Nanobody mutations against a Katanobacteria type 11 methyltransferase

An isoleucine on one strand of the target, a type 11 methyltransferase from Katanobacteria, sat at the centre of the site, ringed by nanobody side chains. All structures and binding outcomes here were computed, and none came from an assay.

Target: MYHNVSSLEEMCEAIKETGRVLRKGGYVCFNLFSSNYIDPSLVKISNRVFLTEEKLPMVLISKSEFVNYFNKHGMVTNGDITEYERVVTTGKRSVMRGIFRKV

Starting nanobody: QVQLVESGGGLVQAGGSLRLSCAASGFTYEPSLERWYRQAPGKEREWVAAIIVVGGRTYYADSVKGRFTISRDNAKNTVYLQMNSLKPEDTAVYYCNVVTRLSKGKPIEYWGQGTQVTVSA

A model of the two together, with the target as the first chain:
Amino acid sequence: MYHNVSSLEEMCEAIKETGRVLRKGGYVCFNLFSSNYIDPSLVKISNRVFLTEEKLPMVLISKSEFVNYFNKHGMVTNGDITEYERVVTTGKRSVMRGIFRKV
Amino acid sequence: QVQLVESGGGLVQAGGSLRLSCAASGFTYEPSLERWYRQAPGKEREWVAAIIVVGGRTYYADSVKGRFTISRDNAKNTVYLQMNSLKPEDTAVYYCNVVTRLSKGKPIEYWGQGTQVTVSA
């Protein structure tokens, strides 16, 4: 999904590609960390990109920004987006989950 | 004990090039992340470039992409910023920044004293 990207540009390209291949009326599910909470153990590298304690890059964006990228490519939310906190080994993360539909 | 020493700044005409160096010493643990920042007079300090030490992946601010290159010499524990196609708006004091962790938890940042880069029209 979108959590394996190393930059905002890679995330945007993945969303664009999803829109290109998804048929009208098709669905895509997502589950990823959001910028609603940014743990103090994370170090900002660049716009929306953070270094984890495991020395891996992680992209964090807000729910609204994520939705806007999908909207740009003909996809709208299908139902509510759930956002909640989860404890991981190195602190806390905000998680967002939901579904988009191609229009 | 930790020392970061920047060098390579100076005066250059627009379109020119400079190479900044940041020599690091005194670390107990290897750095995780090395970065360059800059601050122009009357402006807030802004991020320019970063390199993740393990794997060497690089990141750049939009304003410098395609013109600046960050790199590292592991043997010399030195990070570089190659600045090409310089513009007057690149004029600033450039700071080296290094991030490490002594143990699990919050990162520790170290800053150099800065080196002046001036780009004339």

That isoleucine, target I45, lay against binder L33, W47, I52 and Y59, and formed a hydrophobic patch with target V43, V49, L51 and P57. Binder R35, W47, Y59 and R101 hydrogen-bonded to the target backbone, while binder R57 and K65 formed salt bridges with target E10 and E9. Each trial began from the best design so far, the parent sequence.

In trial 1, the G55S variant was predicted to gain affinity. Neither glycine nor serine at this CDR2 position held a steady contact, but neighbouring binder V54 now rested against target K55. Serine may have helped indirectly by restricting the loop. The mutation was kept.

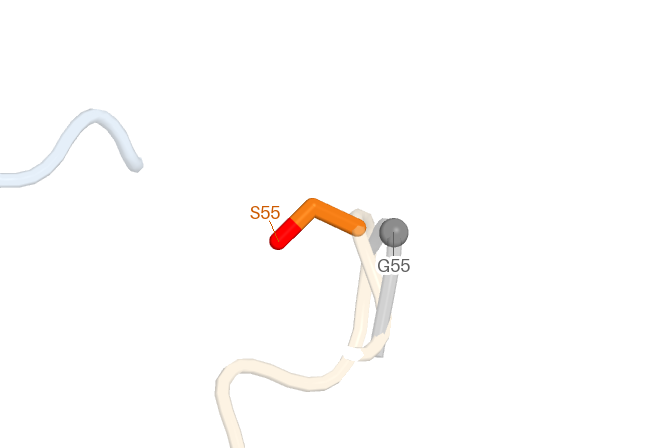
Binder G55S, with the old side chain gray and the new one orange; target residues, blue in close-ups, were too distant to draw. These views use one predicted model apiece and draw its polar contacts as dashes; the text counts only contacts that most of the models share.

Trial 2 introduced R35A, Y59K and S103G, and the computed effect was strongly unfavorable for binding. The variant could not be placed reliably on the target. Binder R35 had bonded to the backbone of target K44, and binder Y59 had covered target I45, S46 and V49. Either loss could have mattered, whereas binder S103 had only grazed target E53.

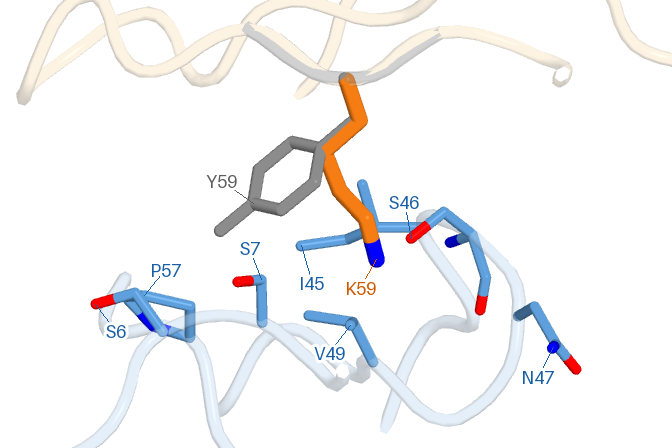
Binder Y59K, overlaid on the parent pose, with target S6, S7, I45, S46, N47, V49 and P57.

With S32W, I52M and P107Y, trial 3 gave a far weaker predicted hit than the parent sequence. No dependable complex emerged. Binder I52 had fitted against target I45, L51 and P57, and binder P107 against target V43. The longer or bulkier replacements may have crowded the patch, though none was isolated.

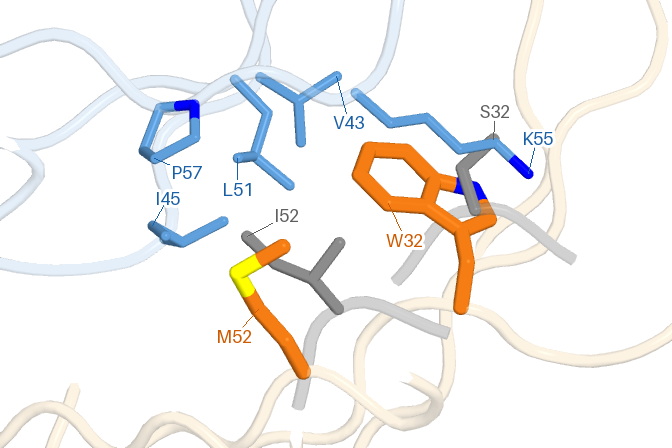
Binder I52M and S32W with target V43, I45, L51, K55 and P57.

The verdict on I52Y alone, in trial 4, was greatly reduced predicted binding. This single CDR2 mutation left the binding mode uncertain. The space between target I45, L51 and P57 probably suited a compact, branched side chain better than a large ring with a hydroxyl.

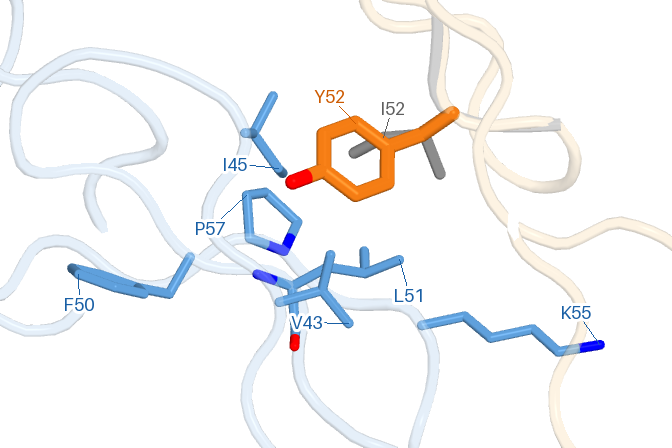
Binder I52Y, overlaid on the parent pose, with target V43, I45, F50, L51, K55 and P57.

In trial 5, R57I, R101F and L102D made the nanobody a better predicted binder than the parent sequence. In CDR3, F101 gave up arginine's hydrogen bond to the target S41 backbone but spread its ring across target V43, L51, T52, E53 and K55. Binder I57 still touched target S6 without the salt bridge to target E10, and binder D102 made no steady contact. Binder S32 and L33 gained contact with target K55 and L51, respectively, while binder G105 lost its hydrogen bond to target E53. Added nonpolar burial may have outweighed the polar losses. All three mutations were carried forward.

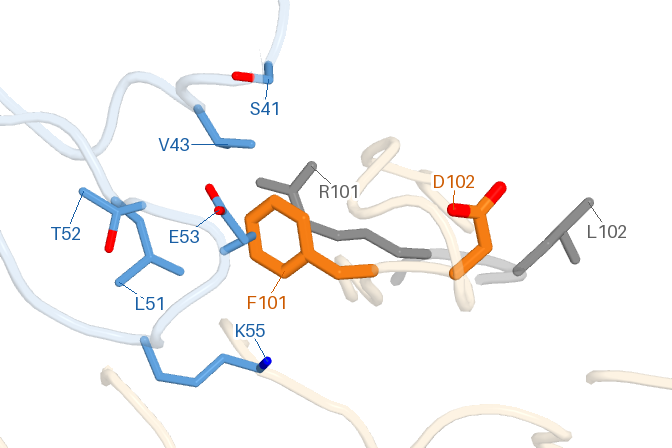
Binder R101F and L102D with target S41, V43, L51, T52, E53 and K55.

The S32V, V53P and K104R variant of trial 6 was expected to lose affinity. Binder V32 reached target L51, but binder L33 lost that contact, and binder F101 and P107 drew away from target K55 and S41. Neither P53 nor R104 of the binder engaged the target steadily, although proline might have altered CDR2.

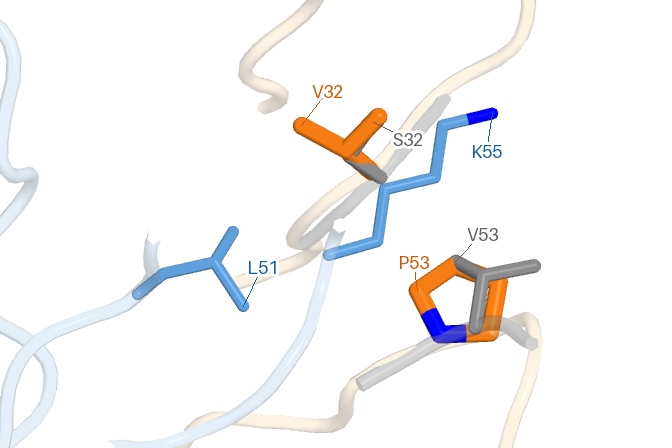
Binder S32V and V53P with target L51 and K55.

Trial 7 combined E30D, S55G and F101R, with a modelled effect unfavorable for binding. Binder R101 bonded to the backbone of target S41 and L51, but the ring's broad packing disappeared, as did the contacts of binder S32 with target K55 and binder L33 with target L51. Binder positions 30 and 55 stayed off the target. Because the helpful G55S was also undone, the loss could not be assigned to arginine alone.

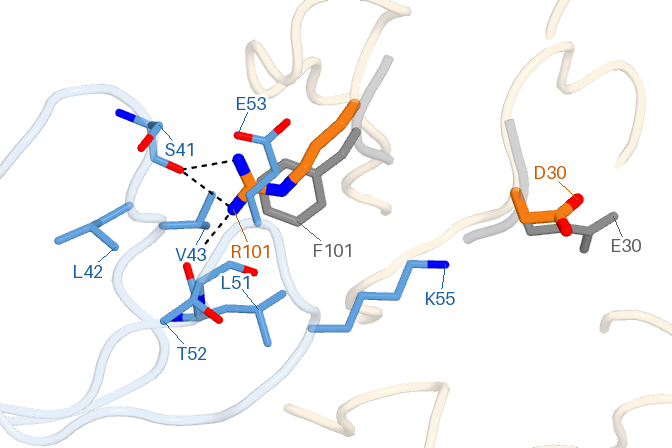
Binder F101R and E30D with target S41, L42, V43, L51, T52, E53 and K55.

For S32Q, R35Y and I52V in trial 8, the computed verdict was sharply reduced binding. No trustworthy arrangement remained to inspect. Valine may have underfilled the space beside target I45, and tyrosine may have failed to replace arginine's bond to the target K44 backbone.

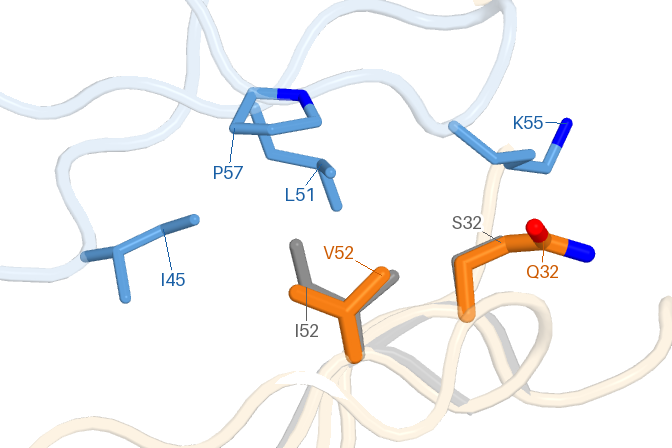
Binder I52V and S32Q, overlaid on the parent pose, with target I45, L51, K55 and P57.

In trial 9, S32Y, I52S and F101Y made a far poorer predicted binder than the parent sequence. Its position on the target was unresolved. Putting a small, polar serine against target I45, L51 and P57 was a plausible cause, but either new tyrosine could have contributed.

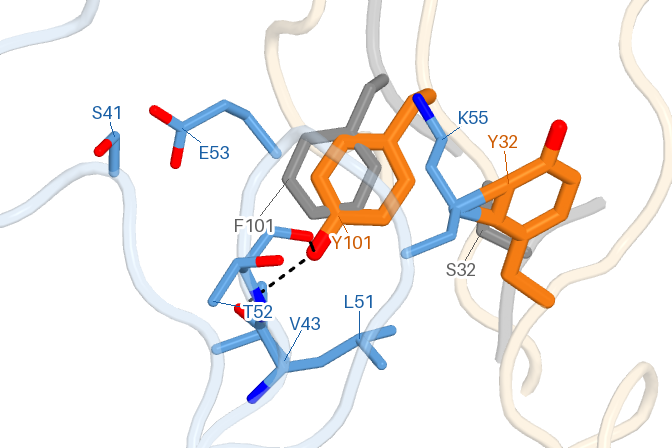
Binder F101Y and S32Y with target S41, V43, L51, T52, E53 and K55.

The trial 10 variant, with S32E, R35W and P107T, was predicted to suffer a large loss of affinity. It found no convincing fit. Tryptophan may have been too rigid and bulky to bond to the target K44 backbone, and threonine replaced a proline that had rested on target S41 and V43.

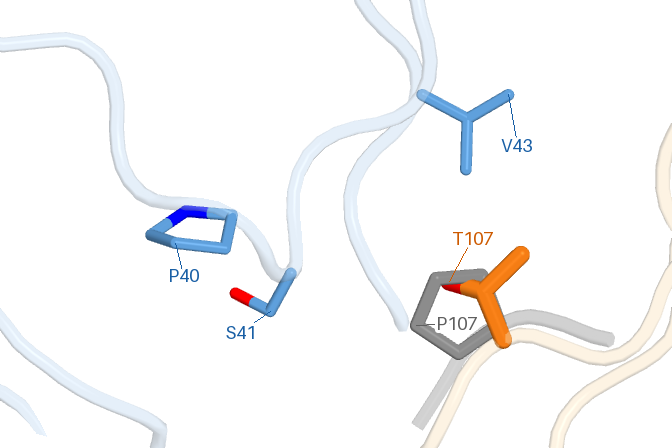
Binder P107T, overlaid on the parent pose, with target P40, S41 and V43.

Trial 11 introduced S32E alone, and its predicted effect was unfavorable for binding. The CDR1 glutamate touched target K55, as serine had, but formed no salt bridge, and binder F101 lost contact with that lysine. The carboxylate may have disturbed the ring's packing without a compensating charge pair.

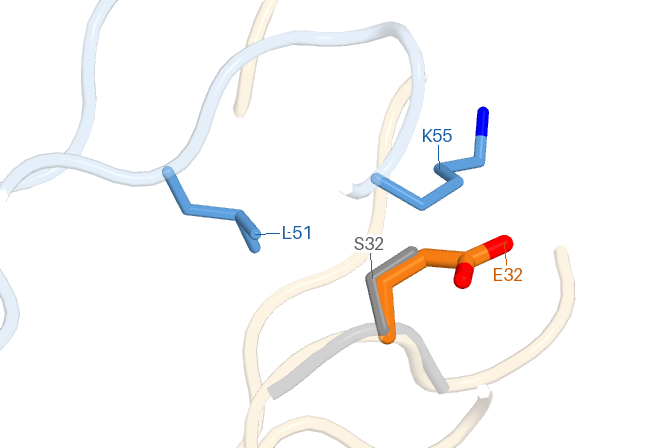
Binder S32E with target L51 and K55.

The binder with F101D, in trial 12, was modelled as a much weaker hit than the parent sequence. It had no well-defined orientation. Aspartate removed the ring that covered target V43 and L51 and would have put negative charge near target E53, both probably costly.

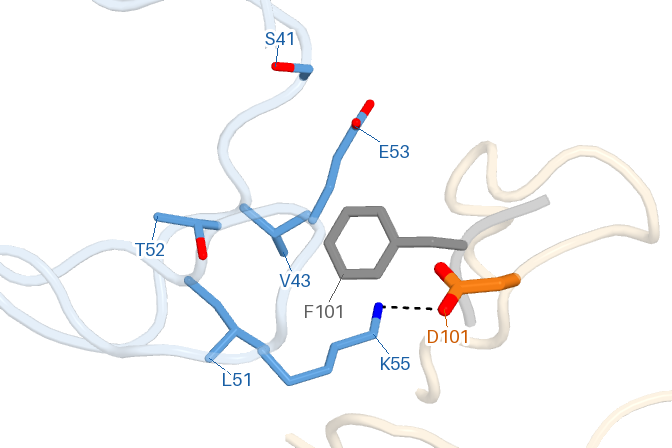
Binder F101D with target S41, V43, L51, T52, E53 and K55.

The predicted verdict on V54N, F101L and P107V in trial 13 was reduced binding. Binder L101 retained target E53 and K55 but no longer reached V43, L51 or T52. Binder N54 only brushed target K55, and binder V107 lost target S41. A new contact between binder I57 and target P57 apparently did not offset the thinner packing.

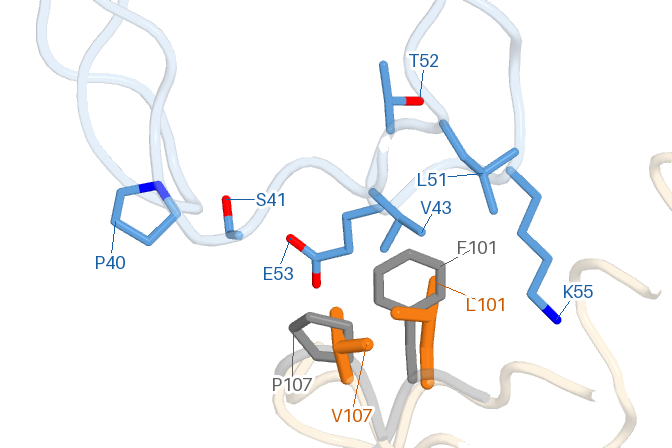
Binder F101L and P107V with target P40, S41, V43, L51, T52, E53 and K55.

Relative to the parent sequence, S32W, V54Y and G105Y made a much poorer computed binder in trial 14. Binder W32 lay on target L51, E53 and K55, binder Y54 on target K55, and binder Y105 on target E53 and T90. However, binder F101 lost target T52, E53 and K55, suggesting that the added rings competed for surface it had already covered.

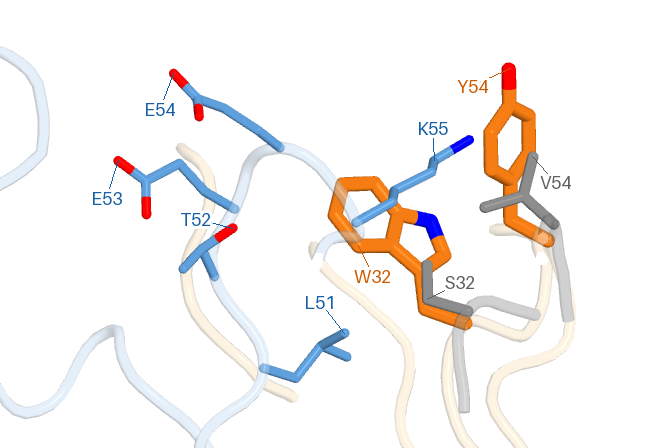
Binder S32W and V54Y with target L51, T52, E53, E54 and K55.

In trial 15, the L33M, A50L and P107S variant was expected to lose much of its affinity. The modelled complex was unreliable. Binder L33 had sat against target I45 and L51, with binder A50 just skimming the isoleucine, so longer side chains may have lacked room. Losing proline could also have loosened CDR3.

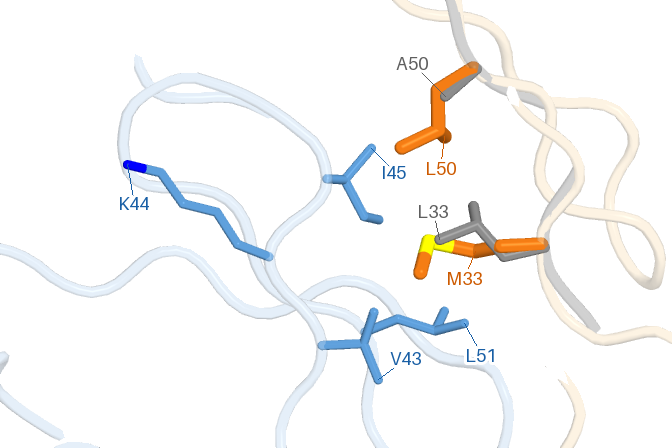
Binder L33M and A50L, overlaid on the parent pose, with target V43, K44, I45 and L51.

Trial 16 combined S32E, R35K and F101R, and the computed effect was favorable for binding. Binder E32 now formed a salt bridge with target K55, and binder K35 preserved the bond to the target K44 backbone. Binder R101 bonded to the backbone of target S41, L51 and T52 and lay against E53, although binder L33 lost target L51. S32E had fared worse alone, as had F101R with other partners, so the two may have cooperated, with arginine leaving the target lysine free to pair. R35K was never isolated and could also have helped. All three were kept.

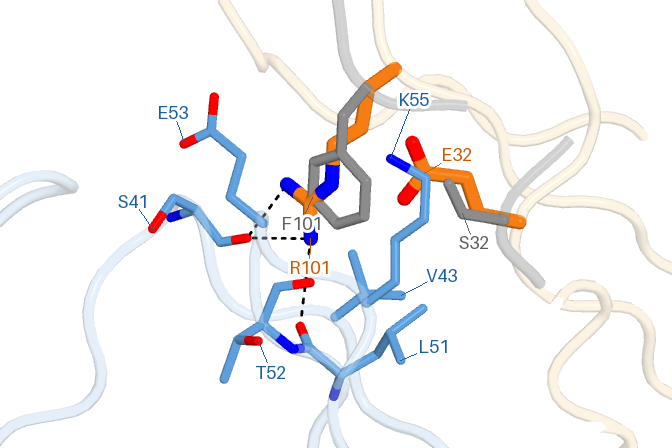
Binder F101R and S32E with target S41, V43, L51, T52, E53 and K55.

The trial 16 design was the best overall, with a confidently modelled interface and far better predicted binding than the start. It carried S32E, R35K, G55S, R57I and L102D, with position 101 back at arginine.

Final nanobody: QVQLVESGGGLVQAGGSLRLSCAASGFTYEPELEKWYRQAPGKEREWVAAIIVVSGITYYADSVKGRFTISRDNAKNTVYLQMNSLKPEDTAVYYCNVVTRDSKGKPIEYWGQGTQVTVSA

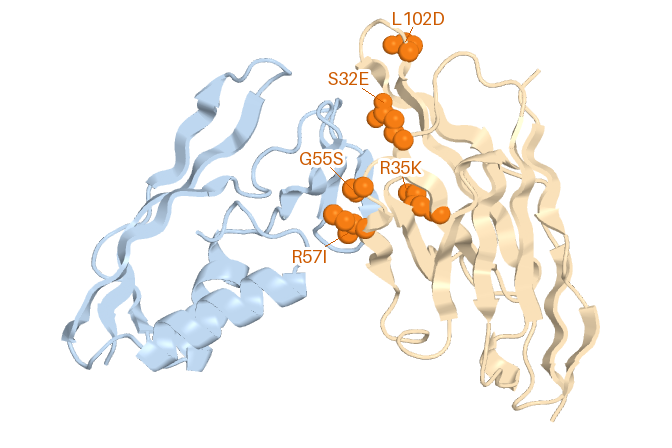
The final complex, with the target pale blue, the binder pale orange and side chains that differ from the start as orange spheres.

The predictions favored a close hydrophobic fit around target I45, supplied by binder L33, W47, I52 and Y59, with binder V99 and P107 on target V43. Around that core they favored a long, positive hydrogen-bond donor at binder position 35 and serine over glycine at 55. Binder K65 paired with target E9, though it, W47 and V99 were never varied. Binder position 101 suited either phenylalanine alongside S32, or arginine alongside E32 and K35, with the glutamate pairing with target K55.

The clearest binder changes to avoid were tyrosine at 52, aspartate at 101 and glutamate at 32 introduced alone beside F101. On evidence from combined mutations only, the predictions also favored keeping I52 and P107 and avoiding aromatic side chains at binder positions 32 and 35.